The target is a TCTP domain-containing protein from Streptomycetaceae, and the sequence used here may cover only one domain of it.

Target sequence: MMETPMKVYKDVFSGDELLSDSFPIKEDGICYVVEGKHSTRAAGLLDIGGTDGEEADSIGHTVLNVAEAHRLVATTYEKKNYTGHIKAYLKRITERLPADERIAWQQQAQERIEQVLADFDSYQFFTGESMDPEAMVVLMRTGKDGKTPFLYYIRHGLRAEAY

The site is a helical surface of the target, and the binder is an antibody Fv. Residues are numbered sequentially along each chain, not by an antibody numbering scheme.

Starting design: VH: QVQLVQSGAEVKKPGASVKVSCKASGYIFYLLRIEWVRQAPRQGLEWMGEIRVKDGITRLNQKFKDRVTMTRDTSTSTVYMELSSLRSEDTAVYYCARFLRLFGEDYWGQGTLVTVSS VL: DIVMTQTPLSLSVTPGQPASISCRSSQSLLNDAGITVLYWYLHKPGQPPQLLIYEASNRVSGVPDRFSGSGSGTDFTLKISRVEAEDVGVYYCMQRFQRPKTFGGGTKVEIK

Co-folded model of the target and the binder:
Amino acid sequence: MMETPMKVYKDVFSGDELLSDSFPIKEDGICYVVEGKHSTRAAGLLDIGGTDGEEADSIGHTVLNVAEAHRLVATTYEKKNYTGHIKAYLKRITERLPADERIAWQQQAQERIEQVLADFDSYQFFTGESMDPEAMVVLMRTGKDGKTPFLYYIRHGLRAEAY
Amino acid sequence: QVQLVQSGAEVKKPGASVKVSCKASGYIFYLLRIEWVRQAPRQGLEWMGEIRVKDGITRLNQKFKDRVTMTRDTSTSTVYMELSSLRSEDTAVYYCARFLRLFGEDYWGQGTLVTVSS
Amino acid sequence: DIVMTQTPLSLSVTPGQPASISCRSSQSLLNDAGITVLYWYLHKPGQPPQLLIYEASNRVSGVPDRFSGSGSGTDFTLKISRVEAEDVGVYYCMQRFQRPKTFGGGTKVEIK
């Protein structure tokens, strides 16, 4: 019986697991783009043997499926702090690339990140589980339908491993 | 190898036009933004404008507004700057350049001397 | 237009001695992304301009560590700790904060 192993994508700097191919992954230039899903979780509803009216779960919270599956940690950025981070991060990625691929990659990275900065307030940010301040910051924004979250990963900051 | 290679020196009379070419190699041409800068004798550097290759949109220094045209040709990976109604003060070396904004790096062509004399 | 004022206009330096070049902008060059959009160039005869310092204080890779940039707001300084023969040329500051992008008037550095 031949099985196709699941691929897990780890941050090349922190080693944090950020993504897996259990979610559909599309390439878009230097990014992997992943369509996520928001789900509402009931707040801590205990399994109680009680009868009607003994419990109420009136409080839920929203989770992002990719973030829950890979223990991504929501964080916030001021624009200037993100700009400083991403510039340093992109230089570290560049240094890992073959010399003959660097210019083309940098052109694409500049185009992508300038678009992010131009519409900065539309993005939300996640780190990996370790919250390494120098590792990848995963971006998320809501799609055109106003509901569907899309996550963006810099492909060259990930190492695929068979699981 | 990554290069910006410009056309050769030109001698023009007042009132003529000049079209300087800048051929890009080793780049994703579609993603370029090309800047033009000139340096006249005994004068400083002067920014003339820029062209975004993706859509051909230009931003021009108002000093030159009706005299400068910037175009691109994707089939030859070449950007052009045309300066019309030339005057003697337009005698300068004209550079094309690419500013790699997020990475703190520049790339410059070798320069094109344009001499305007009677 | 943002006016960039450089001083001095020329500087004659004994080899091995320090040099300092001032650049003042007519308005702040700090953008909303926290970047001071100020650049220093060296222009030698027969060569294109060479970027030395980007974003006020960051040395371009491969530029000797005797070059340093400092300043904020509207006042900026390029320092050369020990001038060498290859440092001869005209130095320019440049703002890329808004269009038209503008250069300072230049500072010619010569060896005594």

The site runs from target K79 to E114. Heavy-chain CDR-H1 lies along target I103 to E111, while CDR-H3 reaches the hydrophobic target residues L90 and I113 and their polar neighbours. The light chain meets target K79, T83 and K87. Every structure and every change in binding described here comes from computation, not from measurement. Each candidate is built on the best design so far, the current lead, and ranked against it.

The first candidate carries heavy-chain Y30->R, and its predicted hold on the target is stronger. Neither tyrosine nor arginine at this CDR-H1 position keeps a lasting contact with the target. Elsewhere, heavy-chain L100 comes away from target Q106, and heavy-chain Y107 from target I103. These contacts do not explain the gain. The candidate becomes the current lead.

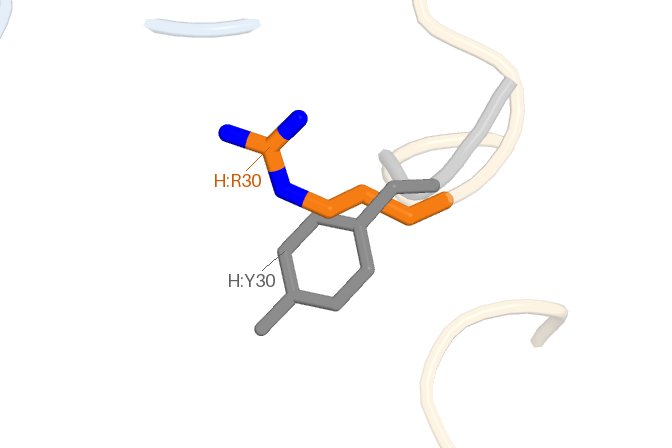
Heavy-chain Y30->R, with the old side chain in gray and the new one in orange; target residues, blue in the close-ups, are too distant to appear here. In every panel, a dashed line is a polar contact in that particular model; the description keeps to bonds found in a majority of the models.

Heavy-chain G104->N strengthens predicted binding to the target. The glycine, in CDR-H3, has no stable partner, whereas the asparagine grazes target K87. Heavy-chain L100 also settles back against target Q106. Because glycine is so flexible, replacing it may steady the loop, which could matter more than the faint new contact. The mutation is carried forward.

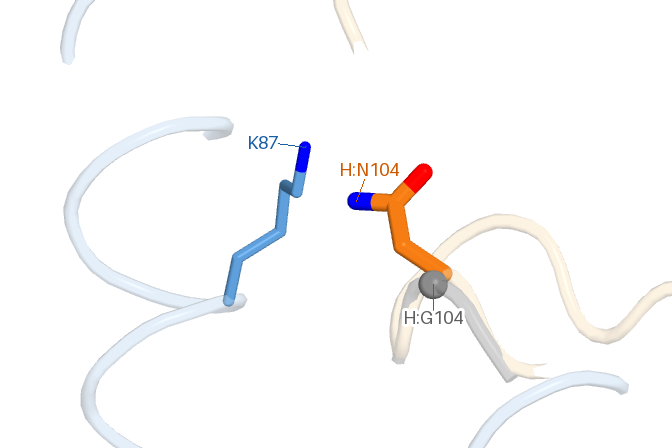
Heavy-chain G104->N beside target K87.

With light-chain K101->Y, the binder is expected to grip the target worse. This CDR-L3 position does not engage the target with either residue, but a hydrogen bond that the current lead makes from heavy-chain E105 to target Q106 disappears. The aromatic ring may disturb CDR-H3 indirectly, though the contacts do not show how. Light-chain K101 stays.

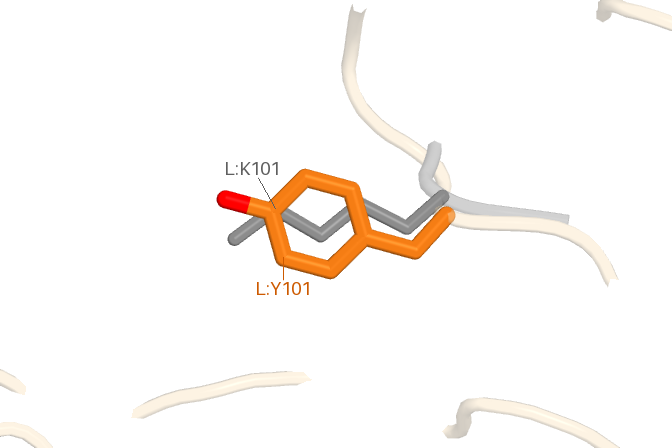
Light-chain K101->Y, with no target residue near enough to draw.

Heavy-chain R101->S with heavy-chain E105->S: a computed improvement on the current lead. Both positions are in CDR-H3. Position 101 gives up a salt bridge with target E114, and the serine hydrogen-bonds to target Q110 through both backbone and side chain. Position 105 loses its hydrogen bond to target Q106 and gains nothing in return. A small hydroxyl side chain may suit the nearby glutamine amide better than a long, mobile arginine suits the glutamate, but the gain cannot be assigned to either mutation alone. Both join the current lead.

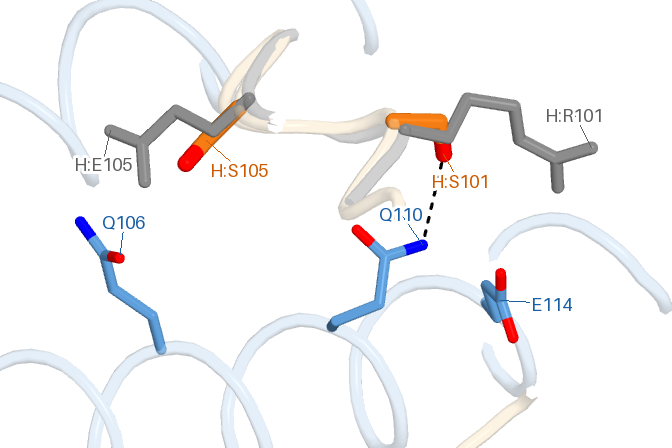
Heavy-chain R101->S and E105->S with target Q106, Q110 and E114.

Heavy-chain R33->K and I57->T, when placed in the current lead, shift predicted binding unfavorably. The arginine in CDR-H1 just reaches target E114, and the lysine does not keep that contact. Position 57, in CDR-H2, has no regular partner before or after. The shorter lysine may weaken a marginal charge attraction, or the threonine may alter its loop, and this candidate does not separate the two. Neither is kept.

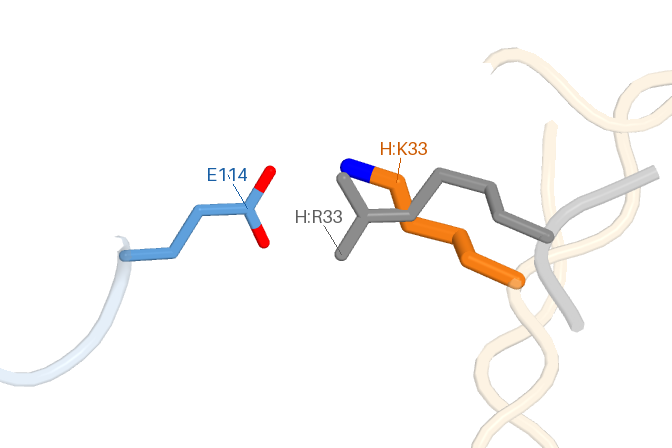
Heavy-chain R33->K near target E114.

When heavy-chain I28->L is modeled, the complex with the target is destabilized. This CDR-H1 residue keeps its backbone hydrogen bond to target Q107 and still rests against Q108, but it no longer covers A104. Heavy-chain Y27 also leaves target I103, while heavy-chain F103 adds a contact with target Q110. The two side chains are the same size, so isoleucine's branch close to the backbone probably fits this part of the helix better. The current lead keeps isoleucine.

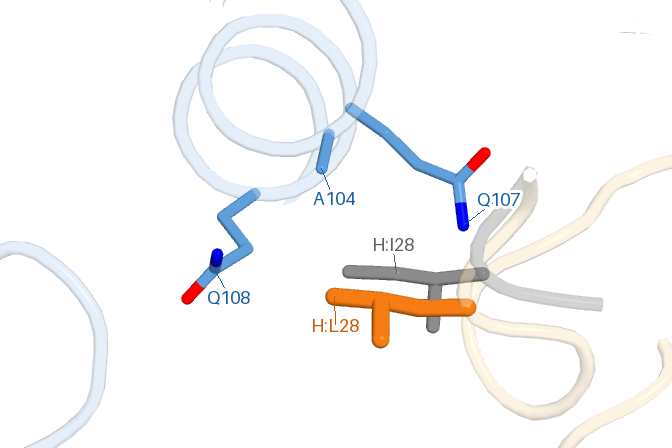
Heavy-chain I28->L with target A104, Q107 and Q108.

In the heavy-chain L31->Q variant, the binder's modeled hold on the target is weaker. The leucine, also in CDR-H1, lies across target Q107, Q108 and E111, whereas glutamine meets only Q108. The rest of the loop loosens too: heavy-chain Y27 loses target I103, and heavy-chain I28 loses both target A104 and its hydrogen bond to Q107. Heavy-chain Y107 does regain target I103. Although leucine's partners are polar, their side chains have nonpolar stems, which likely favor a hydrophobic neighbour. The mutation is dropped.

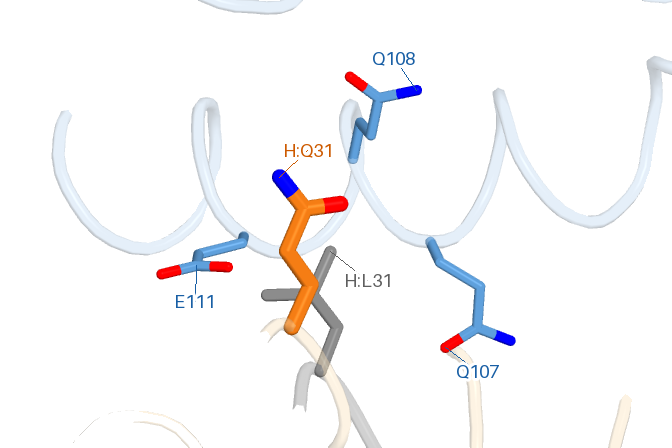
Heavy-chain L31->Q with target Q107, Q108 and E111.

Heavy-chain F103->V together with light-chain A33->S greatly weakens predicted binding. In the current lead, the CDR-H3 phenylalanine sits among target L90, W105, Q106 and A109, and valine reaches only L90 and Q106. The serine in CDR-L1 meets target T83 just as alanine does. Heavy-chain S101 gains a backbone hydrogen bond to target K87, and light-chain I35 also comes against that lysine, while light-chain D32 loses its packing with target K79. An underfilled hydrophobic patch is the likeliest cause of the drop, though the serine may contribute. The current lead stands.

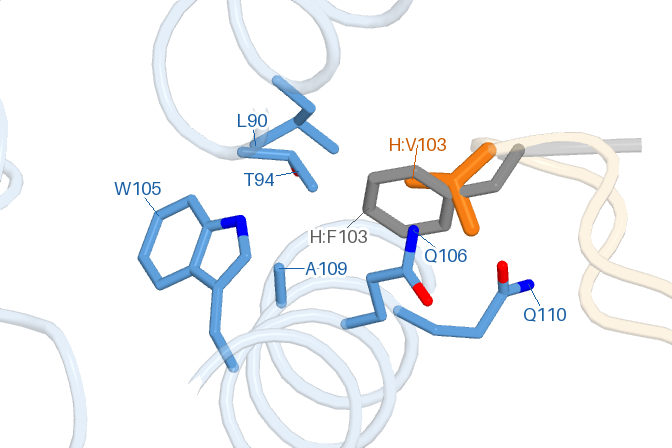
Heavy-chain F103->V among target L90, T94, W105, Q106, A109 and Q110.

With heavy-chain S101->P, the binder is predicted to grip the target about the same. Proline has neither a hydroxyl nor a backbone NH, and the hydrogen bonds to target Q110 give way to glancing contacts with target K87 and Q110. Light-chain A33 takes over from light-chain D32 in packing against target K79. A stiffer loop may offset the lost bonds, or those bonds may be worth less than they appear. Serine is retained.

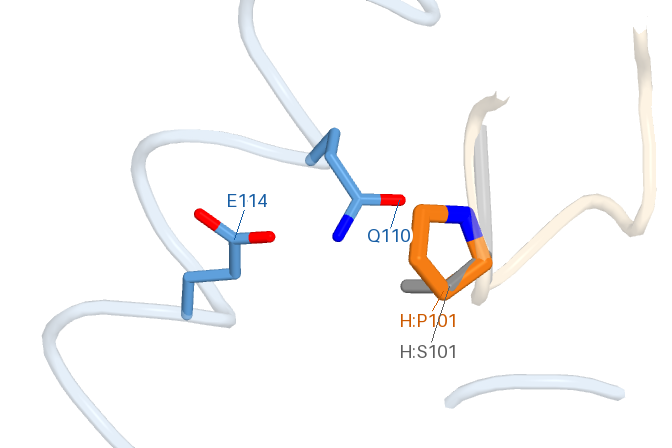
Heavy-chain S101->P with target Q110 and E114.

Light-chain I35->N: essentially no computed change from the current lead. This CDR-L1 position trades nonpolar contact with target T83 for a hydrogen bond to target K87. The two interactions seem to be of similar value, and the mutation is not adopted.

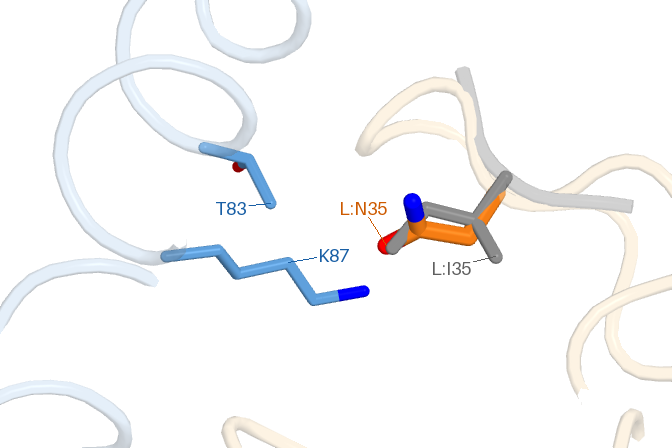
Light-chain I35->N with target T83 and K87.

Heavy-chain K54->A, when placed in the current lead, shifts modeled binding unfavorably. The lysine in CDR-H2 forms a salt bridge with target E111, while the short, uncharged alanine finds no partner. No other contact changes, which suggests that the charge pair itself contributes. The lysine stays.

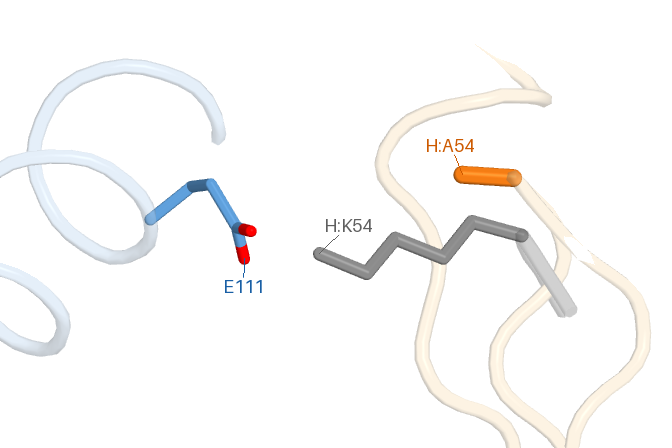
Heavy-chain K54->A opposite target E111.

When heavy-chain F103->D and light-chain D32->G are modeled together, the complex is severely destabilized. The binder can no longer be placed reliably on the target, so its new contacts are unknown. Aspartate would put a charge where the ring meets target L90, W105, Q106 and A109. Glycine would remove the CDR-L1 side chain that lies against target K79 and forms a salt bridge with it. Either change could be costly, and neither is carried forward.

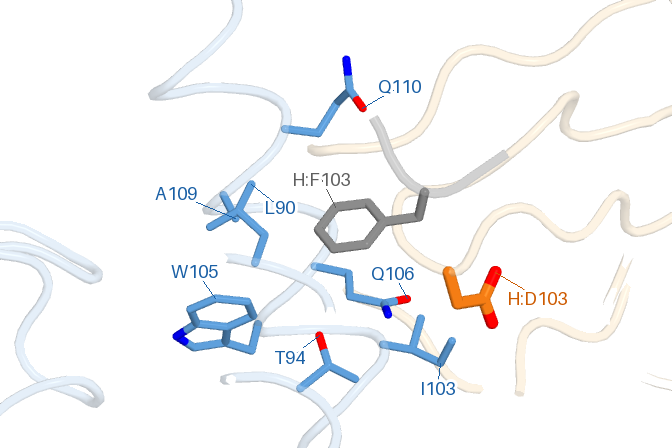
Heavy-chain F103->D, overlaid on the current lead's pose, with target L90, W105, Q106, A109 and their neighbours.

In the light-chain I35->Q variant, the binder's predicted hold on the target is about the same. Glutamine rests against target T83 as isoleucine does, perhaps through its methylene groups. Taken with the asparagine result, this suggests that the position accepts polar and nonpolar side chains alike. The current lead is unchanged.

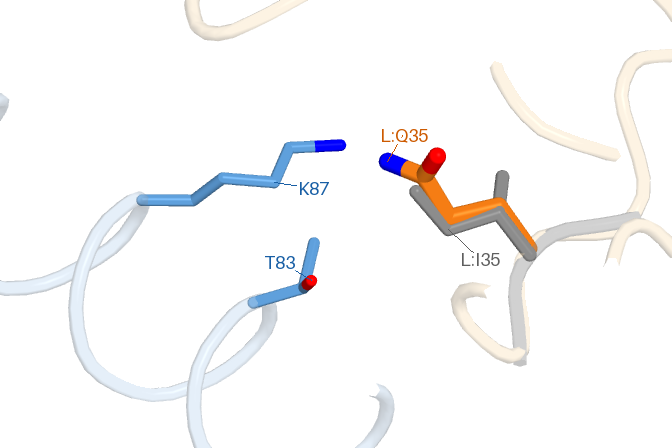
Light-chain I35->Q with target T83 and K87.

Heavy-chain L102->I weakens computed binding to the target. This CDR-H3 residue keeps its backbone hydrogen bond to target Q110 and its packing with Q110 and I113, but loses contact with K87. Moving the branch toward the backbone probably leaves the side chain unable to span the same surface. The preference is the reverse of that at heavy-chain position 28, so shape appears to matter as well as hydrophobicity. Leucine stays.

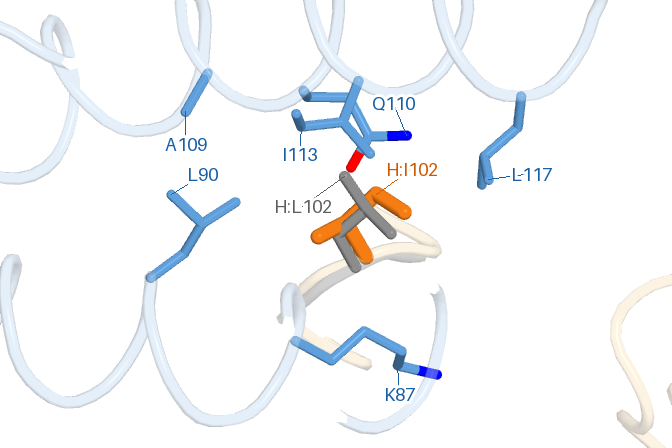
Heavy-chain L102->I among target K87, L90, A109, Q110, I113 and L117.

With heavy-chain L32->G and F103->L, the binder is expected to grip the target far worse. No trustworthy arrangement of the complex emerges, so only the old contacts can be read. Heavy-chain L32 merely brushes target Q107, but glycine there could loosen CDR-H1. Leucine at position 103 remains hydrophobic, yet lacks the broad ring that spans target L90, W105, Q106 and A109. The two effects cannot be separated, and the candidate is set aside.

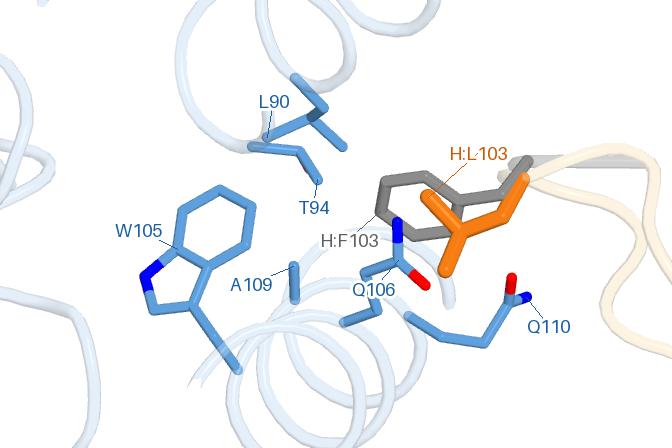
Heavy-chain F103->L, overlaid on the current lead's pose, with target L90, T94, W105, Q106, A109 and Q110.

The best design of the series carries heavy-chain Y30->R, R101->S, G104->N and E105->S, with the light chain unchanged. Its predicted binding is far better than that of the starting design, and its interface is modeled with confidence.

Final design: VH: QVQLVQSGAEVKKPGASVKVSCKASGYIFRLLRIEWVRQAPRQGLEWMGEIRVKDGITRLNQKFKDRVTMTRDTSTSTVYMELSSLRSEDTAVYYCARFLSLFNSDYWGQGTLVTVSS VL: DIVMTQTPLSLSVTPGQPASISCRSSQSLLNDAGITVLYWYLHKPGQPPQLLIYEASNRVSGVPDRFSGSGSGTDFTLKISRVEAEDVGVYYCMQRFQRPKTFGGGTKVEIK

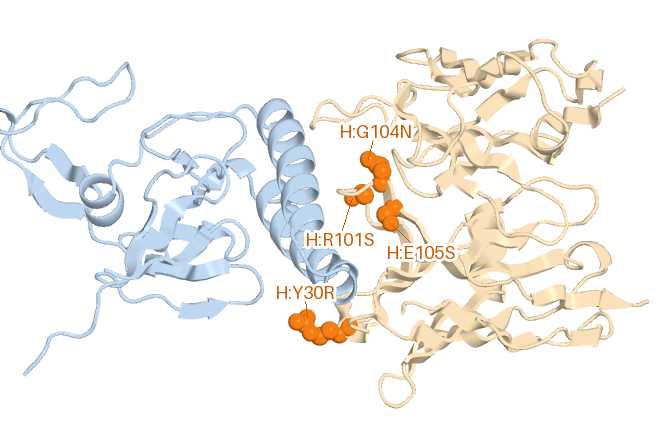
The final complex, with the target in pale blue, the binder in pale orange and the side chains that differ from the start as orange spheres.

The predictions favor a binder that covers this helical surface with closely fitted hydrophobic side chains. In CDR-H1, that means heavy-chain I28 on target A104 and Q108, and heavy-chain L31 across target Q107, Q108 and E111. In CDR-H3, it means heavy-chain L102 against target K87, Q110 and I113, and probably an aromatic ring at heavy-chain 103 against target L90, W105, Q106 and A109. Every candidate that replaces this phenylalanine fares far worse, although each also carries a second mutation.

Around that core, the models favor complementary charges. The clearest case is heavy-chain K54 with target E111. Light-chain D32 and E55 pair with target K79 and K87, respectively, but neither is tested alone. The favored heavy chain also has arginine at 30, for reasons the contacts leave open, asparagine at 104, and the serine pair at 101 and 105. There is room for proline at heavy-chain 101 and for an amide side chain at light-chain 35. The changes to avoid, on these predictions, are swapping leucine and isoleucine at heavy-chain 28 or 102, making heavy-chain 31 polar, removing the positive side chain at heavy-chain 54, and putting a smaller or charged residue at heavy-chain 103.